# Varying a minibinder against the Smg homolog of Aromatoleum aromaticum

The starting design is an 88-residue helical minibinder that lays its second and third helices against a mostly helical surface of its target, the Smg homolog protein.

Target sequence: MFDILVYLFENYLHAAACPESEQLARKLSAAGFEEDEITEALDWLSGLRAIAVSPLAKVPQPDSIRLYAAEEQAKLDTSCRGFLAFLENAGALDPQTRELIIERTMAVDGFHVNLHRFKVIVLMVLWQQEQPLDSLILDELLTDEAEELAPVLQ

Starting design: GILEAGRELAEKGLRILARNGANGSKEVYTAMRDFVEKYERMARDDPALGKKEKRELRKKTKEVKKMFRVVLREMWRLVEEAVLRLSN

Binder helix 3 covers target F86 with nonpolar side chains and forms salt bridges to target D139 and E140, while helix 2 reaches target N89 and the stretch from D134 to I137. All structures and binding effects here are computed, and none is measured. Each variant is compared with the baseline, the best design so far.

## 1. K65R/R73Y

Problem: Binder K65 forms a salt bridge with target D139. Binder R73 pairs with target E140 and E145 but lies near the like-charged K119. In the model, does K65R/R73Y tighten or loosen the complex?

Solution: Neither; the modelled complex is about as tight, and the baseline stays. R65 keeps its salt bridge, while Y73 hydrogen-bonds to target E140 and touches E148 and L149. Relief from repulsion may offset the salt bridges given up.

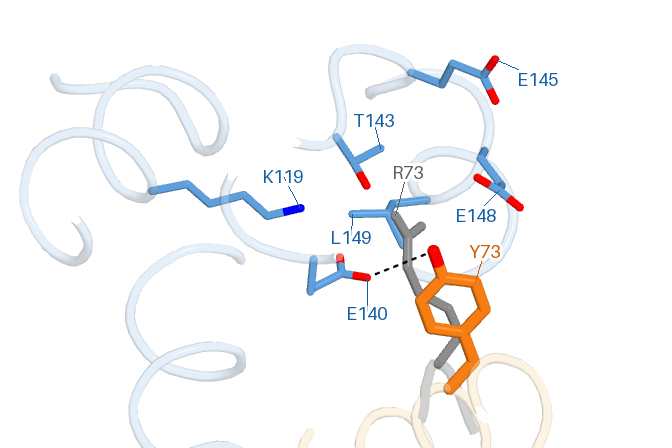
R73Y, with the old side chain gray, the new one orange, and target residues including K119, E140 and E148 blue. Here and below, any dashes link polar atoms that lie close in one sampled model; a bond that most other predictions lack is treated as absent in the text.

## 2. A22V/K38S

Problem: In binder helix 2, A22 hydrogen-bonds through its backbone to target N89, and K38 has no lasting target contact. What happens to binding in the A22V/K38S variant?

Solution: It is predicted to stay put, so neither replacement is kept. V22 retains the backbone bond and S38 stays clear of the target, which probably explains why so little changes.

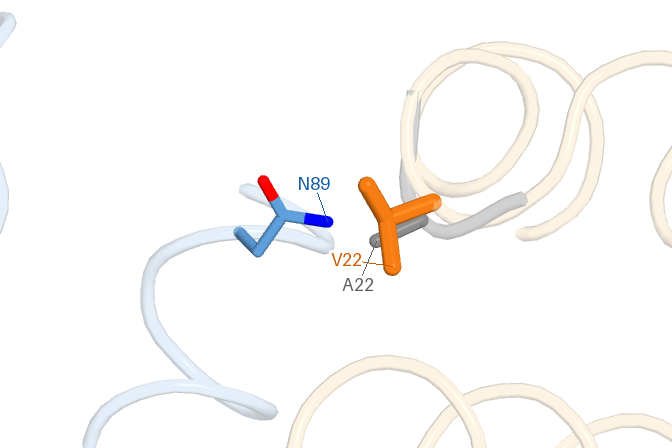
A22V beside target N89.

## 3. S25I/A48S

Problem: Binder S25, in helix 2, hydrogen-bonds to target N89, while binder A48 sits in a loop outside the interface. Does S25I/A48S do anything to binding at all?

Solution: Not really; it is computed to be neutral, and the baseline stands. I25 rests against target N89 and A90, S48 makes no regular contact, and binder A22 loses its bond to N89. Nonpolar contact seems to compensate for lost hydrogen bonds.

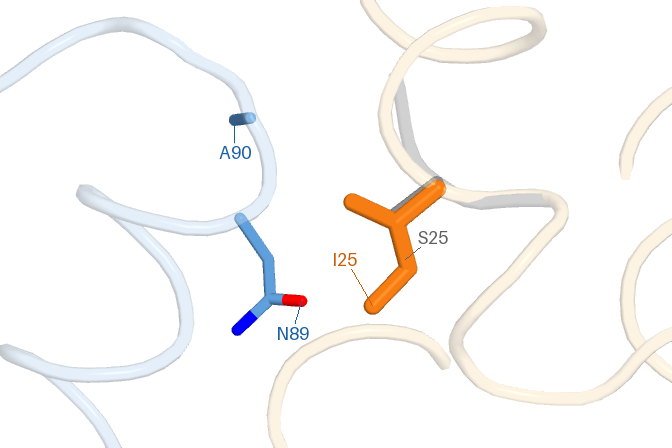
S25I with target N89 and A90.

## 4. S87E

Problem: Binder S87, at the end of helix 3, only grazes target R81. Does S87E favour binding or disfavour it?

Solution: It slightly favours predicted binding and joins the baseline. E87 forms a salt bridge with target R81, probably because glutamate supplies the reach and negative charge that serine lacks.

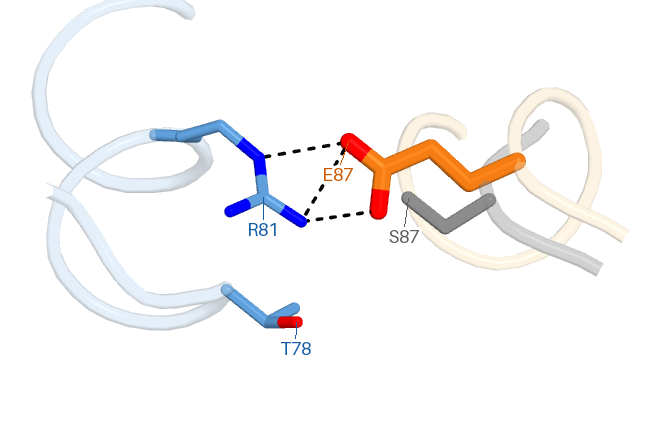
S87E with target T78 and R81.

## 5. A22L

Problem: Binder A22 has a small side chain and a backbone bond to target N89. Does A22L help or hurt?

Solution: It hurts predicted binding and is dropped. L22 loses the bond and hardly meets target N89. Since valine is tolerated, and variant 3 loses the same bond without harm, the likelier cause is that the longer leucine fits poorly here.

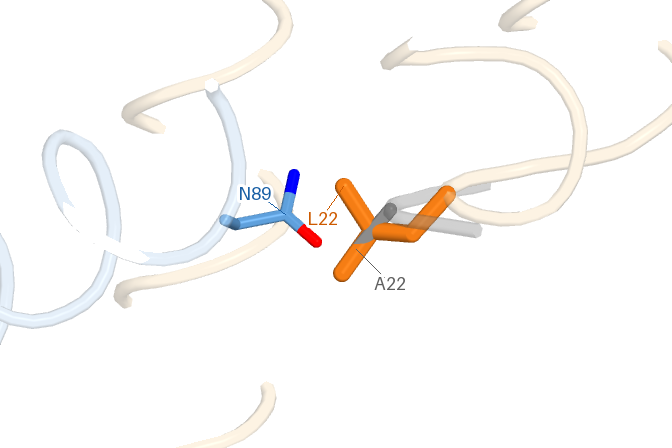
A22L beside target N89.

## 6. V70F

Problem: Binder V70, in helix 3, touches L153 near the target's C-terminus. In the model, does V70F tighten or loosen the complex?

Solution: Neither; modelled binding is about the same, and valine stays. F70 touches the same leucine, so the larger ring apparently finds nothing more to hold.

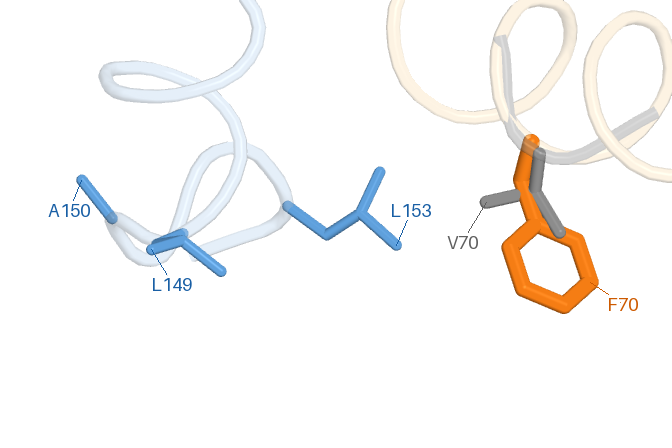
V70F with target L149, A150 and L153.

## 7. W76Q

Problem: Binder W76, in helix 3, lies against target F83, F86 and L115. What happens to binding in the W76Q variant?

Solution: It is expected to stay put, and the baseline keeps tryptophan. Q76 loses target L115 but still touches both phenylalanines and hydrogen-bonds to target E140. That polar bond may make up for the smaller nonpolar surface.

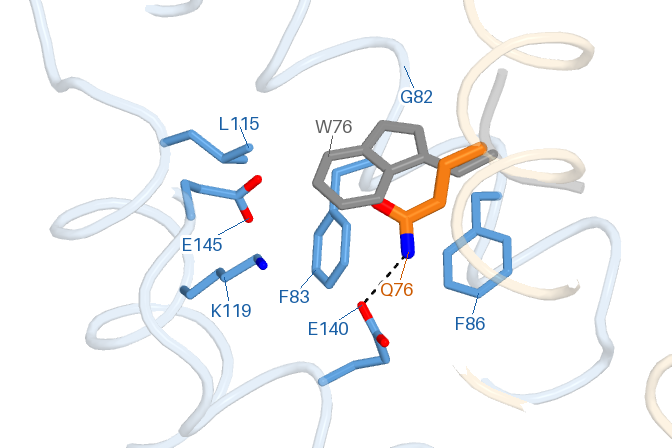
W76Q among target residues including F83, F86, L115 and E140.

## 8. R69I/W76Q

Problem: Binder R69, in helix 3, forms a salt bridge with target E140 and touches T143. Binder W76 covers target F83, F86 and L115. Does R69I/W76Q do anything to binding at all?

Solution: Not really; the prediction is neutral, and the pair is not carried forward. I69 lies against target D139, E140 and L149, while Q76 again hydrogen-bonds to E140. These contacts may balance the missing salt bridge and ring.

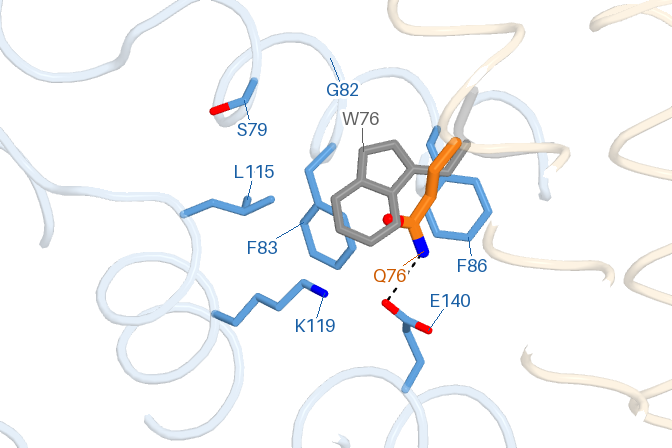
W76Q in the paired variant, with target residues including F83, F86 and E140.

## 9. V79S/E80I

Problem: In binder helix 3, V79 touches target A85, F86 and N89, and E80 rests on target G82. Does V79S/E80I favour binding or disfavour it?

Solution: It favours binding in the model, and both replacements enter the baseline. Binder S79 still touches target A85 and F86, and adds hydrogen bonds to N89 and the F86 backbone. Binder I80 only brushes target T78, S79 and G82.

Nearby bonds also rearrange. Binder K26 gains a backbone-to-backbone bond with target N89 as binder A22 and S25 lose their bonds to it, and binder W76 bonds to the backbone of target S79. A small hydroxyl-bearing residue plausibly lets the helices settle better, but neither replacement is tested alone, so the credit belongs to the pair.

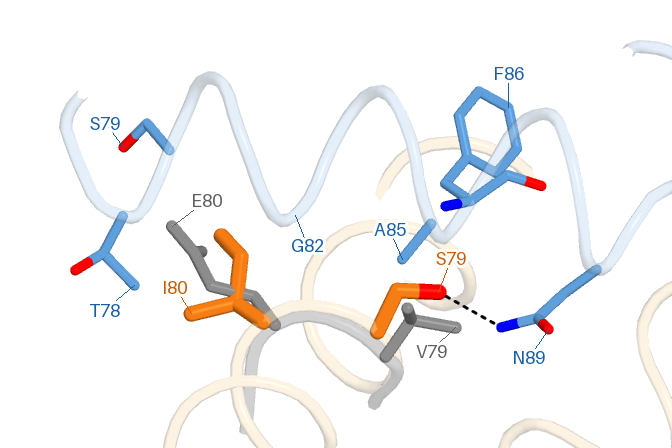
V79S/E80I with target T78, S79, G82, A85, F86 and N89.

## 10. V70L

Problem: In this baseline, binder V70 touches target V152. Does V70L help or hurt?

Solution: Neither, by prediction, so valine remains. L70 makes only faint contact with target V152. With phenylalanine also neutral, contact between this position and the target's tail seems to matter little.

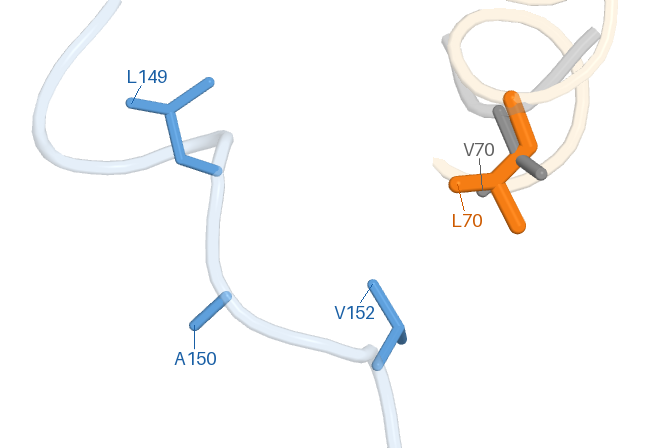
V70L with target L149, A150 and V152.

## 11. L86A

Problem: Binder L86, near the end of helix 3, leans on I65 in a target loop. In the model, does L86A tighten or loosen the complex?

Solution: It slightly tightens the modelled complex and joins the baseline. A86 still touches target I65, so a methyl group appears sufficient. The contacts do not explain the gain.

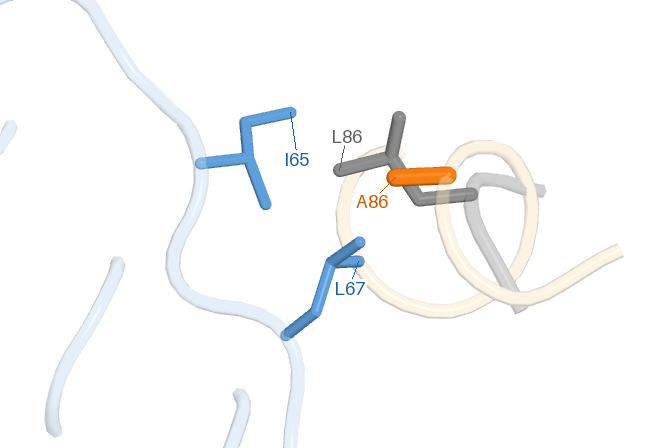
L86A with target I65 and L67.

## 12. Y29H/R77I

Problem: Binder Y29, in helix 2, touches target A90, L136 and I137 and hydrogen-bonds to D134. Binder R77, in helix 3, has no consistent target partner. What happens to binding in the Y29H/R77I variant?

Solution: Predicted binding stays put, as does the baseline. H29 loses target L136 but keeps the other contacts and adds a hydrogen bond to the A90 backbone, while I77 reaches target L153. Histidine, another polar ring, may do much of tyrosine's job.

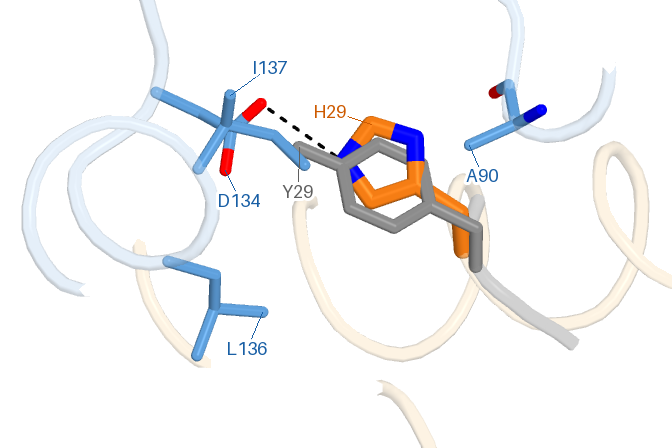
Y29H with target A90, D134, L136 and I137.

## 13. W76Y

Problem: Binder W76 now bonds to the backbone of target S79 and touches target G82, F83, F86, L115 and K119. Does W76Y do anything to binding at all?

Solution: Not really; it is neutral in the model and is not adopted. Y76 keeps the hydrogen bond and most neighbours, though not target K119. Like tryptophan, it combines an aromatic face with a hydrogen-bond donor, which probably makes it a fair substitute.

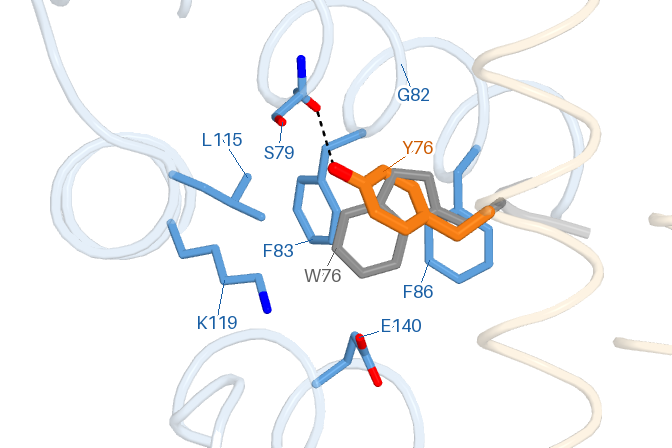
W76Y among target residues including S79, F83, F86 and L115.

## 14. W76Q

Problem: Binder W76 spans target F83, F86 and L115, with a bond to target S79 that it lacked before variant 9. In this setting, does W76Q favour binding or disfavour it?

Solution: Neither, the prediction suggests, and tryptophan stays. Q76 once more touches target F83 and F86 and hydrogen-bonds to E140. Every residue tried here reaches both phenylalanines, which may be all this position needs.

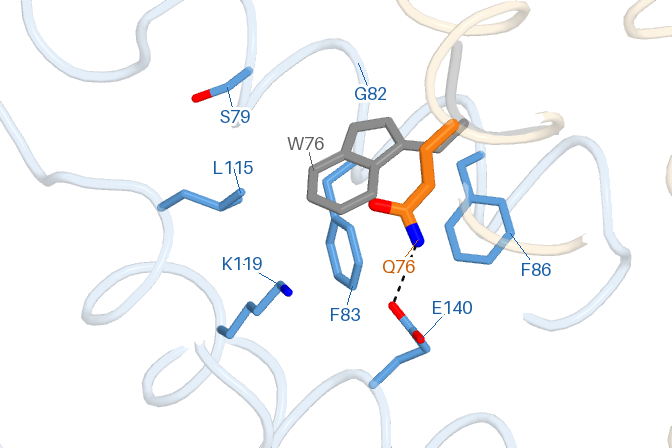
W76Q among target residues including S79, F83, F86 and E140.

## 15. E37R

Problem: Binder E37, in helix 2, scarcely reaches target D134, which is also acidic. Does E37R help or hurt?

Solution: Neither; computed binding is about the same, and the baseline holds. R37 forms a salt bridge with target D134. That aspartate already has binder Y29 and R33 beside it, so another partner may add little.

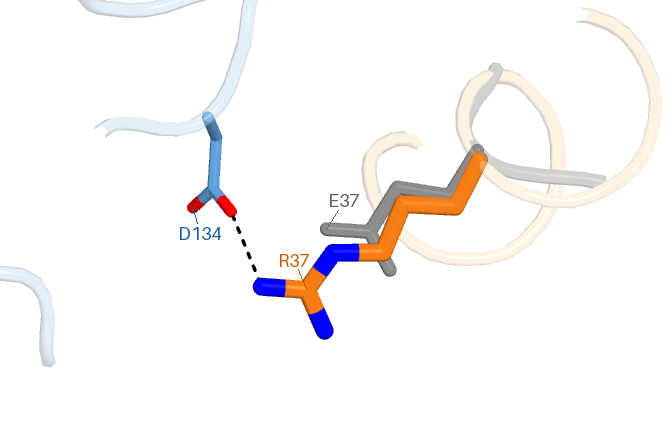
E37R beside target D134.

## The resulting design

The best design carries V79S/E80I/L86A/S87E. It is predicted to bind far better than the start, and its interface is modelled with confidence.

Final sequence: GILEAGRELAEKGLRILARNGANGSKEVYTAMRDFVEKYERMARDDPALGKKEKRELRKKTKEVKKMFRVVLREMWRLSIEAVLRAEN

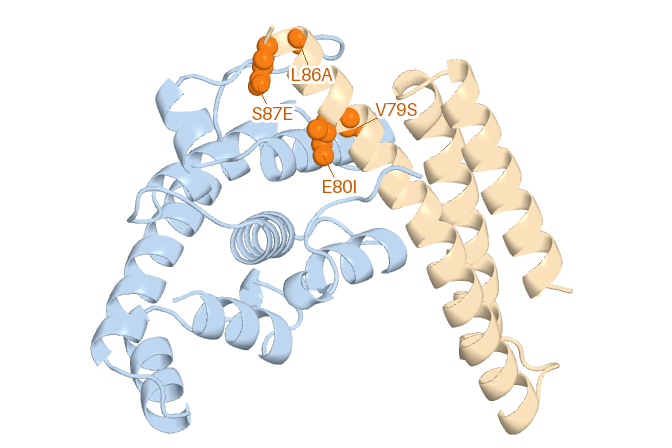
The whole final complex, with the target pale blue, the binder pale orange, and side chains that differ from the start as orange spheres.

## What this target wants from a binder

The predictions favour covering two nonpolar patches: target F86 with binder L72, M75 and W76, and target L136 with binder Y29, V36 and F68. Binder K65, R69 and R73 offer positive charges to target D139 and E140, although paired variants lose the charge at 69 or 73 with little predicted effect.

Along binder helix 3, the preferred combination is a small hydrogen-bonding serine at 79 together with isoleucine at 80, a small alanine at 86, and an acidic glutamate at 87 facing target R81. Binder position 76 accepts tryptophan, tyrosine or glutamine, all of which reach target F83 and F86.

The predictions argue against leucine at binder position 22, beside target N89, where alanine or valine fits. They show no benefit from extra bulk at binder position 70 or from a salt bridge between binder position 37 and target D134.